The target is a CHAP domain-containing protein from *Clostridium botulinum*, and the sequence shown may be only one domain of it.

Target sequence: MNKRRGLIQYRNGENEKPKVDDLLVFTDTEFGHVVIVTEVGDDYIEVIQQNMGSSSRDKFTLKYKNKKYFIGGKRSPAGWLRKANYN

The binder is an antibody Fv, a heavy-chain and a light-chain variable domain, with each chain numbered sequentially from its first residue.

Starting design: VH: EVQLVESGGVLVKPGGSLKLSCAASGFYVIVYPMSWVRQTPEKRLEWVATIRVGEDKAYYTDDVKGRFTVSRDNARNNLFLQMSHLRSEDTGIYYCSRDTSKGIFQFWGRGTTLTVSS VL: DIQMTQSPTSLSVSVGETVTITCRISENIYNNLAWYQQKEGKSPQLLVYAASNLLDGVPSRFSGSGSGTQYSLKINSLQSEDFGNYYCQHYKGTPLTFGGGTKVEIK

Nobody has measured binding here: every structure, contact and outcome below comes from a structure prediction model.

## Step 1: heavy-chain V53 and light-chain Y49

Up, down, or flat: binding after heavy-chain V53->M + light-chain Y49->F? In the starting design, which is the first parent, V53 sits in CDR-H2, shares a backbone-to-backbone H-bond with the target's F31 and rests against its G32. Y49 is a light-chain framework residue whose side chain H-bonds to the backbone of the target's M52 and also packs against M52.

Prediction: Down. The model finds no dependable placement for either new side chain, so there are no new contacts to read. One likely factor is that phenylalanine lacks tyrosine's hydroxyl and cannot replace its H-bond. The pair doesn't show which mutation costs more. The parent is unchanged.

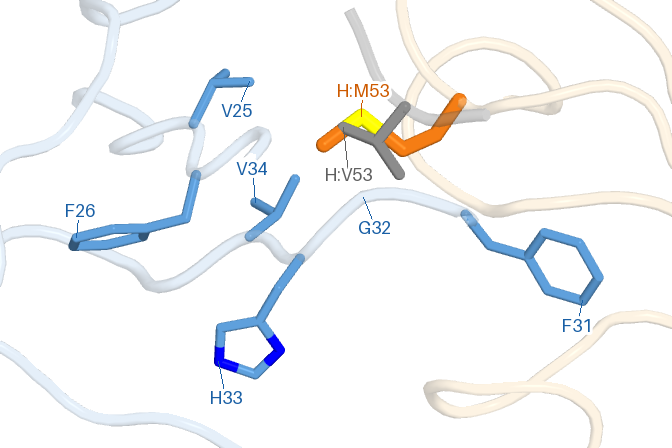
Heavy-chain V53->M near the target's F31, G32 and H33, with the old side chain in gray, the new one in orange and target residues in blue. Here and below, any dashes link polar atoms that lie close in one sampled model; the description keeps to bonds found in a majority of the models.

## Step 2: heavy-chain T50 and V53

Assume heavy-chain T50->D + V53->T were introduced. Is binding to the target predicted to drop? T50, also in CDR-H2, packs on the target's F31. V53 is the neighbor from step 1, bonded to F31 through its backbone and touching G32.

Prediction: Yes, and by a large margin. Neither replacement settles into a trustworthy position. Aspartate probably hurts by setting a negative charge against the aromatic F31, though the two mutations are not separated. The parent stays as it was.

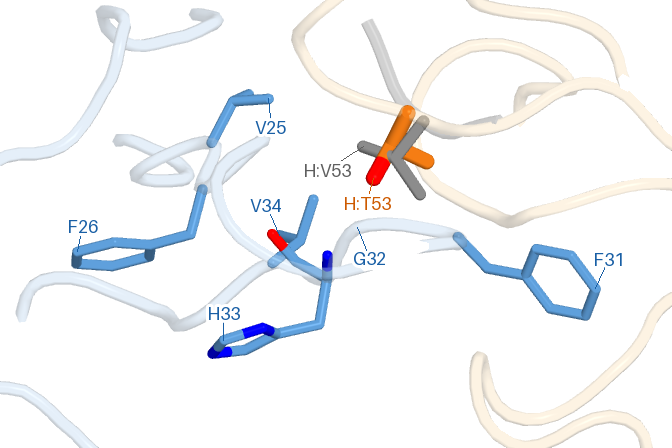
Heavy-chain V53->T, laid onto the parent's pose, beside the target's F31, G32 and V34.

## Step 3: heavy-chain R52

True or false: heavy-chain R52->F strengthens binding to the target. R52 lies in CDR-H2. Its side chain H-bonds to the backbone of the target's T27 and T29, and it packs on T27 and F31.

Prediction: False; binding gets much weaker. The model cannot place F52 with confidence. Only one residue changes, so the loss belongs to this mutation. The likely reason is that phenylalanine's side chain has no polar group, so it cannot make arginine's H-bonds. R52 remains in the parent.

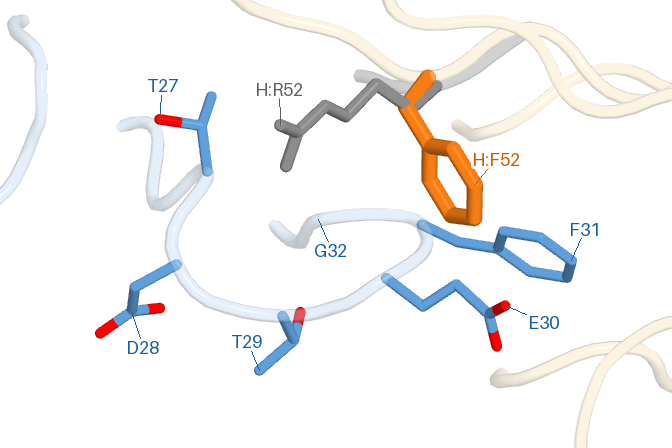
Heavy-chain R52->F, laid onto the parent's pose, near the target's T27, T29 and F31.

## Step 4: heavy-chain Y28 and V31

Is the heavy-chain Y28->H + V31->I variant worse at binding than the parent? Both positions are in CDR-H1. Y28 packs on the target's L7, and V31 packs on its V34.

Prediction: No, they're comparable. H28 has no lasting contact with the target in this model, while I31 now packs on L23. Isoleucine is as greasy as valine and only slightly larger, which probably helps it fit among these aliphatic residues. Neither mutation is carried forward.

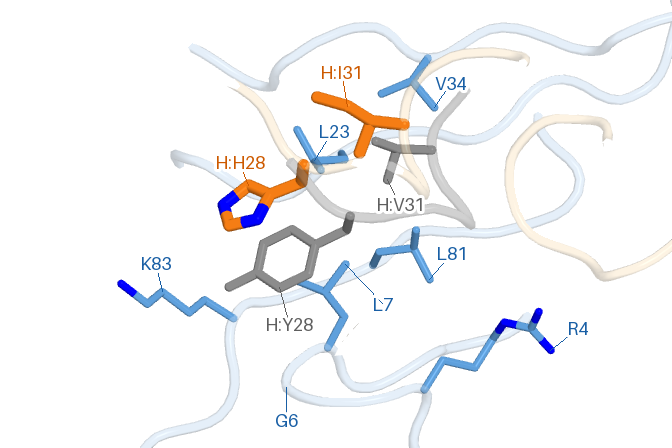
Heavy-chain V31->I and Y28->H near the target's L7, L23 and V34.

## Step 5: heavy-chain S101 and light-chain T94

Would you be able to tell me whether heavy-chain S101->I + light-chain T94->S damages the interface between this binder and the target? S101, in CDR-H3, packs on the target's H33. T94, in CDR-L3, H-bonds to E30 through its side chain and packs on E30 and F31.

Prediction: No, binding likely holds. I101 still packs on H33. S94 H-bonds to E30 through both its backbone and its side chain, but elsewhere light-chain Y49 loses its H-bond to the backbone of M52. These gains and losses may cancel out. The parent keeps S101 and T94.

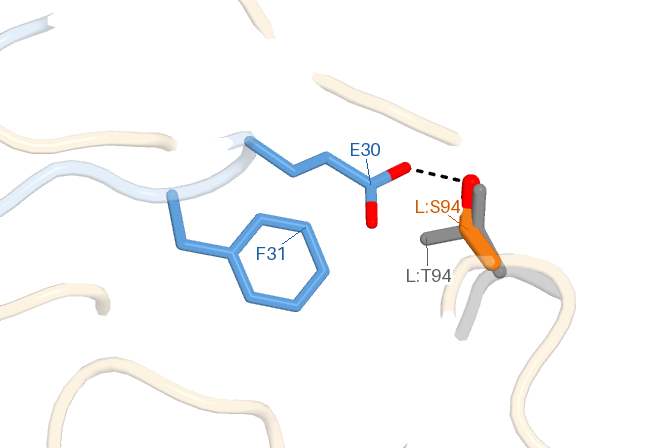
Light-chain T94->S beside the target's E30 and F31.

## Step 6: heavy-chain T50 and V53 again

Assess whether heavy-chain T50->M + V53->N damages binding to the target. The parent still has T50 packed on the target's F31, and V53 holding F31 by a backbone H-bond while touching G32.

Prediction: It does; binding suffers. Neither M50 nor N53 gets a reliable placement. Methionine is much longer than threonine, so crowding near F31 is a plausible cause, but the blame cannot be divided between the two. The parent is unchanged.

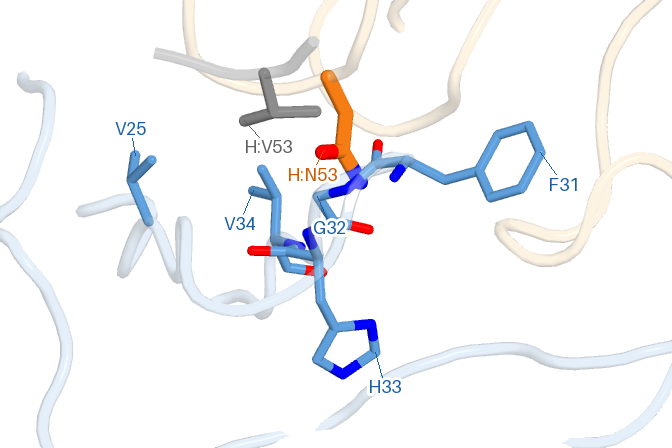
Heavy-chain V53->N near the target's F31, G32 and H33.

## Step 7: heavy-chain R52 and light-chain Y49

Up, down, or flat: binding after heavy-chain R52->W + light-chain Y49->W? R52's side chain H-bonds to the backbone of the target's T27 and T29. Y49's side chain does the same with the backbone of M52.

Prediction: Down. The model is unsure where either tryptophan goes. Tryptophan is bulky and lacks arginine's positive charge, so it is probably a poor stand-in at position 52. How much the light-chain change adds is unknown. Both original residues stay in the parent.

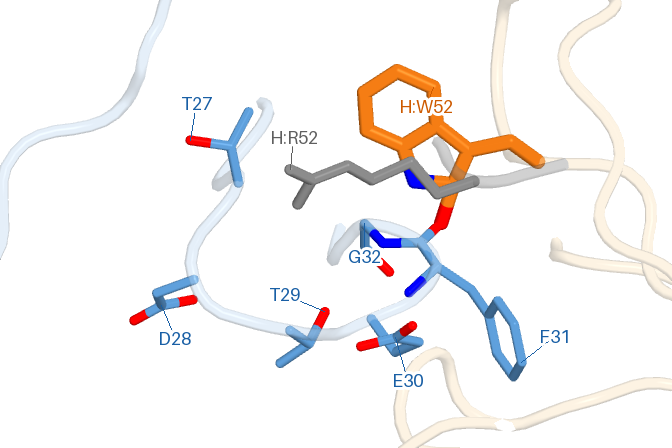
Heavy-chain R52->W near the target's T27, T29 and F31.

## Step 8: heavy-chain P33

Assume heavy-chain P33->Y were introduced. Is binding to the target predicted to drop? P33, in CDR-H1, packs on the target's F31.

Prediction: Yes, predicted to drop. Y33 has no well-defined position in the model. Tyrosine is far larger than proline, so the likely problem is too little room beside F31. This mutation was made alone, so the loss is its own. P33 stays.

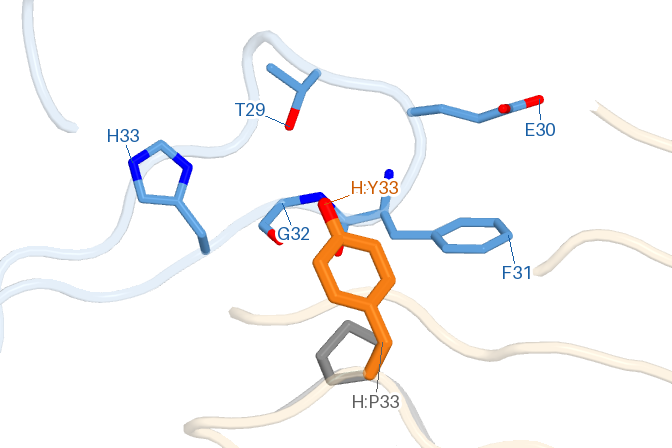
Heavy-chain P33->Y, laid onto the parent's pose, near the target's F31, G32 and H33.

## Step 9: heavy-chain Y28 and D99

True or false: heavy-chain Y28->H + D99->V strengthens binding to the target. Y28 packs on the target's L7. D99, in CDR-H3, packs on F31.

Prediction: True, binding improves. H28 keeps the contact with L7, while V99 makes only slight contact with F31. Heavy-chain S101 gains a backbone-to-backbone H-bond with F31. Against that, heavy-chain Y59 no longer packs on E30, and light-chain Y49 and T94 lose their H-bonds to the backbone of M52 and to E30. Removing a negative charge near aromatic F31 may help, but the pair is not separated. Both mutations enter the new parent.

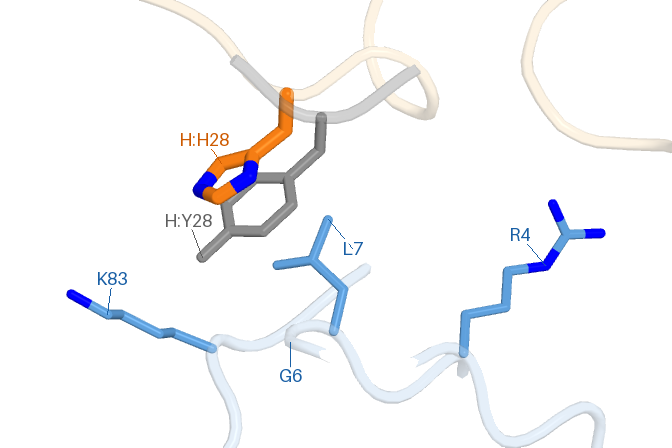
Heavy-chain Y28->H near the target's L7 and R4.

## Step 10: heavy-chain I30

Is the heavy-chain I30->L variant worse at binding than the parent? I30, in CDR-H1, packs on the target's R4, L7 and L81.

Prediction: No, they're comparable. L30 keeps L7 and L81 but gives up R4. Leucine and isoleucine are equal in size and similarly greasy, which probably explains the small effect. I30 stays in the parent.

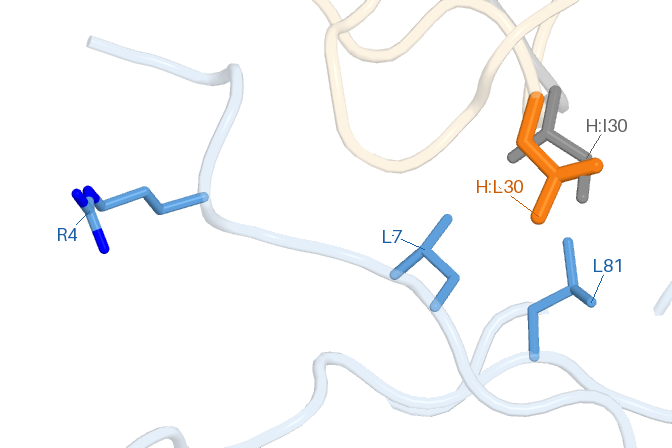
Heavy-chain I30->L beside the target's R4, L7 and L81.

## Step 11: light-chain L55

Would you be able to tell me whether light-chain L55->Y damages the interface between this binder and the target? L55 is in CDR-L2, and in the current parent it only grazes the target's M52.

Prediction: No, binding likely holds. Y55 packs on M52 more firmly, while heavy-chain I30 loses its contact with L81. A larger side chain offers more surface to M52, yet that brings no predicted gain overall. L55 stays.

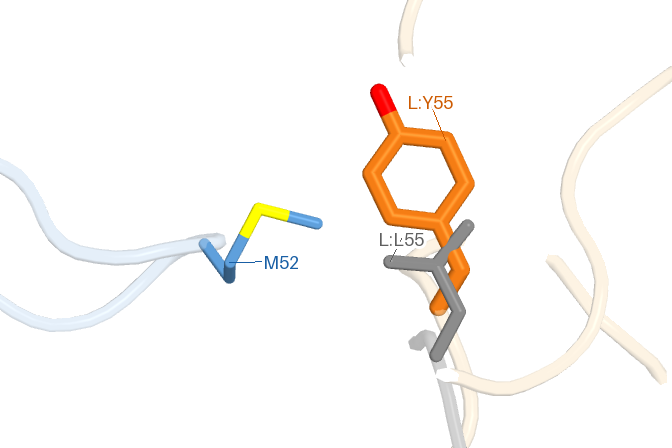
Light-chain L55->Y beside the target's M52.

## Step 12: heavy-chain R52 and light-chain T94

Assess whether heavy-chain R52->Y + light-chain T94->I damages binding to the target. In this parent, R52's side chain H-bonds to the backbone of the target's T27, T29 and E30, and T94 packs on F31.

Prediction: It does; binding suffers badly. Neither new residue is placed with confidence. Tyrosine is polar only at its tip and uncharged, so it probably cannot cover arginine's several H-bonds. The share due to T94->I is unknown. The parent is unchanged.

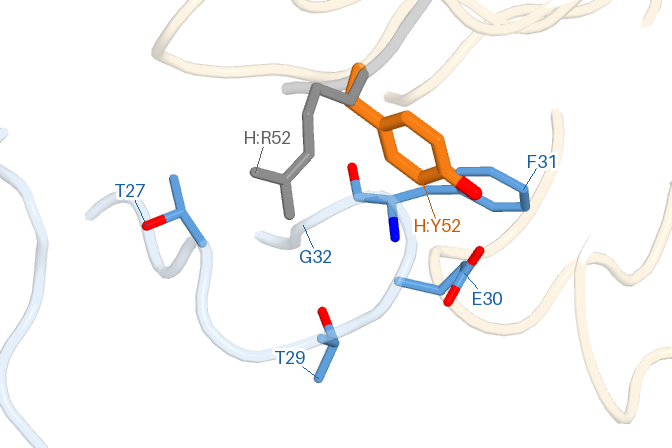
Heavy-chain R52->Y, laid onto the parent's pose, near the target's T27, T29, E30 and F31.

## Step 13: heavy-chain P33 and R52

Up, down, or flat: binding after heavy-chain P33->R + R52->K? P33 packs on the target's F31, and R52 makes the same three-residue set of backbone H-bonds as in step 12.

Prediction: Down, and steeply. Neither R33 nor K52 finds a convincing position. Lysine keeps the positive charge but has fewer groups for H-bonding than arginine, so charge alone may not be enough. R33 is also long and charged, and the two effects cannot be told apart. P33 and R52 stay.

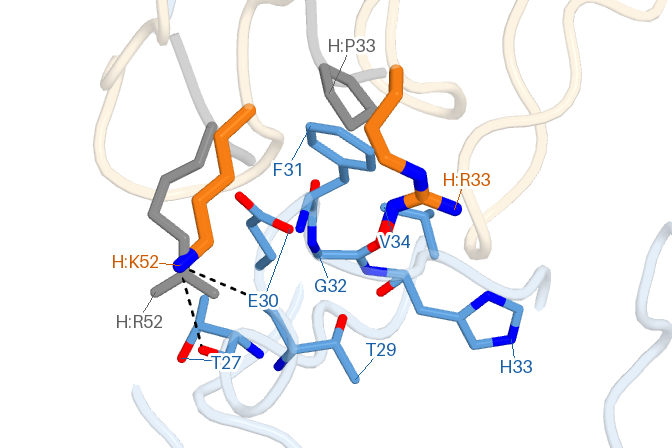
Heavy-chain R52->K and P33->R near the target's T27, T29, E30 and F31.

## Step 14: light-chain T94

Assume light-chain T94->S were introduced. Is binding to the target predicted to drop? In this parent T94 packs on the target's F31 but has no H-bond to E30.

Prediction: No, it's predicted to rise. S94 H-bonds to E30 through both backbone and side chain. Heavy-chain Y59 again packs on E30, and heavy-chain T100 packs on M52, although S101 loses its backbone H-bond with F31 and Q106 loses M52. Serine's smaller size may let it sit closer to E30. The same mutation came out flat in step 5, but with a different partner and parent. S94 is carried forward.

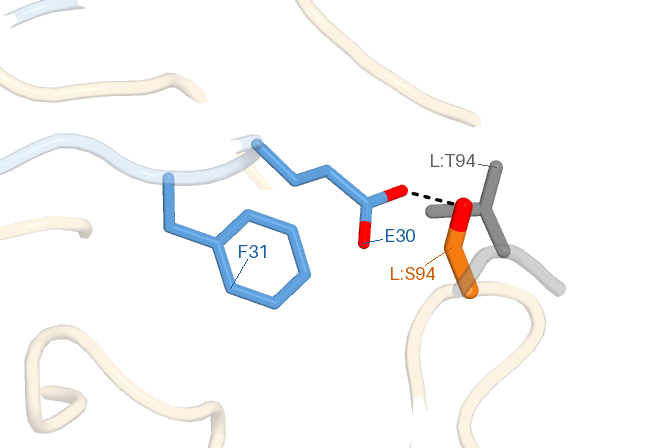
Light-chain T94->S beside the target's E30 and F31.

## Step 15: heavy-chain A58 and S101

True or false: heavy-chain A58->S + S101->A strengthens binding to the target. A58, in CDR-H2, has no lasting contact with the target. S101 packs on H33.

Prediction: True, binding improves. S58 still makes no steady contact, A101 still packs on H33, and heavy-chain Q106 regains M52. These small changes don't clearly explain the gain, and neither mutation can be credited alone. Both join the parent.

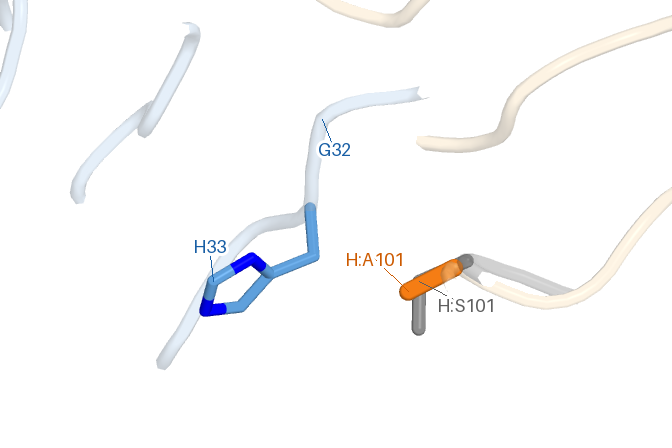
Heavy-chain S101->A beside the target's G32 and H33.

## Step 16: heavy-chain V31 and A101

Is the heavy-chain V31->T + A101->K variant worse at binding than the parent? V31 packs on the target's L23 and V34, and A101 packs on H33.

Prediction: Yes, much worse. The model settles on no clear position for T31 or K101. Lysine puts a long, charged side chain where a small one fitted, which is a likely cause, but threonine's added polarity beside L23 and V34 could contribute too. V31 and A101 stay.

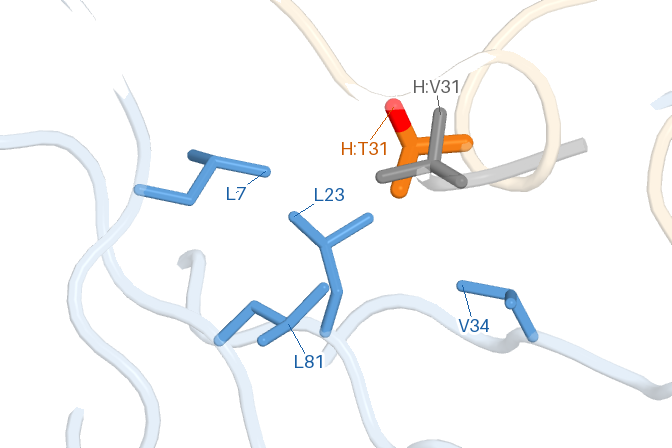
Heavy-chain V31->T near the target's L7, L23 and V34.

## The best design

The overall best is the parent that came out of step 15. It carries heavy-chain Y28->H, A58->S, D99->V and S101->A, plus light-chain T94->S. It is predicted to bind far better than the starting design, with moderate confidence in the modelled interface.

Final design: VH: EVQLVESGGVLVKPGGSLKLSCAASGFHVIVYPMSWVRQTPEKRLEWVATIRVGEDKSYYTDDVKGRFTVSRDNARNNLFLQMSHLRSEDTGIYYCSRVTAKGIFQFWGRGTTLTVSS VL: DIQMTQSPTSLSVSVGETVTITCRISENIYNNLAWYQQKEGKSPQLLVYAASNLLDGVPSRFSGSGSGTQYSLKINSLQSEDFGNYYCQHYKGSPLTFGGGTKVEIK

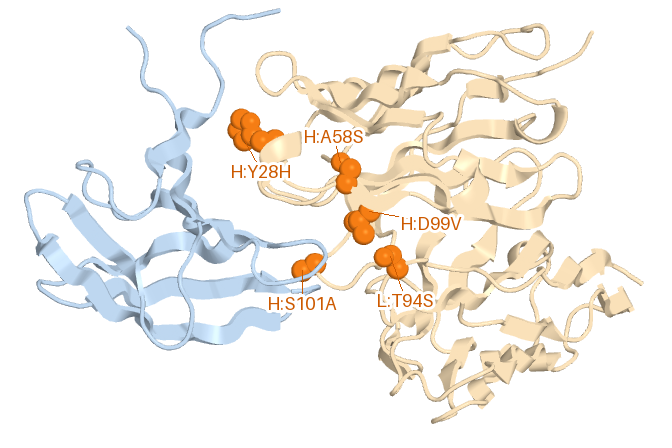
The whole final complex, with the target in pale blue, the binder in pale orange and the side chains that differ from the start as orange spheres.

## What this target wants from a binder

The predicted interface centers on the target's F31, which is touched by heavy-chain P33, T50, R52, V53 and Y59 and by light-chain L96. The predictions favor keeping arginine at heavy-chain 52, where it H-bonds to the target's backbone and packs on T27 and F31. Phenylalanine alone is much worse there, and tryptophan, tyrosine and lysine all appear in losing pairs.

They also favor a compact residue at heavy-chain 33: tyrosine alone loses, and arginine sits in a losing pair. T50 and V53 look best left alone, since every pair that changes them loses, but neither was tested by itself. The same doubt covers light-chain Y49, whose H-bond to M52 is also missing from the improved design of step 9.

At heavy-chain 30 and 31, the predictions favor aliphatic side chains facing L7, L23, V34 and L81. Leucine at 30 is neutral, isoleucine at 31 sits in a neutral pair, and threonine at 31 sits in a losing one. Heavy-chain 101, against H33, seems to suit a small, uncharged residue: alanine is part of a gain, isoleucine of a neutral pair and lysine of a large loss.

At light-chain 94, serine is the best-supported change, because it improves the prediction on its own and reaches E30. Valine in place of aspartate at heavy-chain 99 is promising but was never isolated. Above all, the predictions advise against putting bulk or an acidic charge close to F31, and against giving up the H-bonds that R52 makes.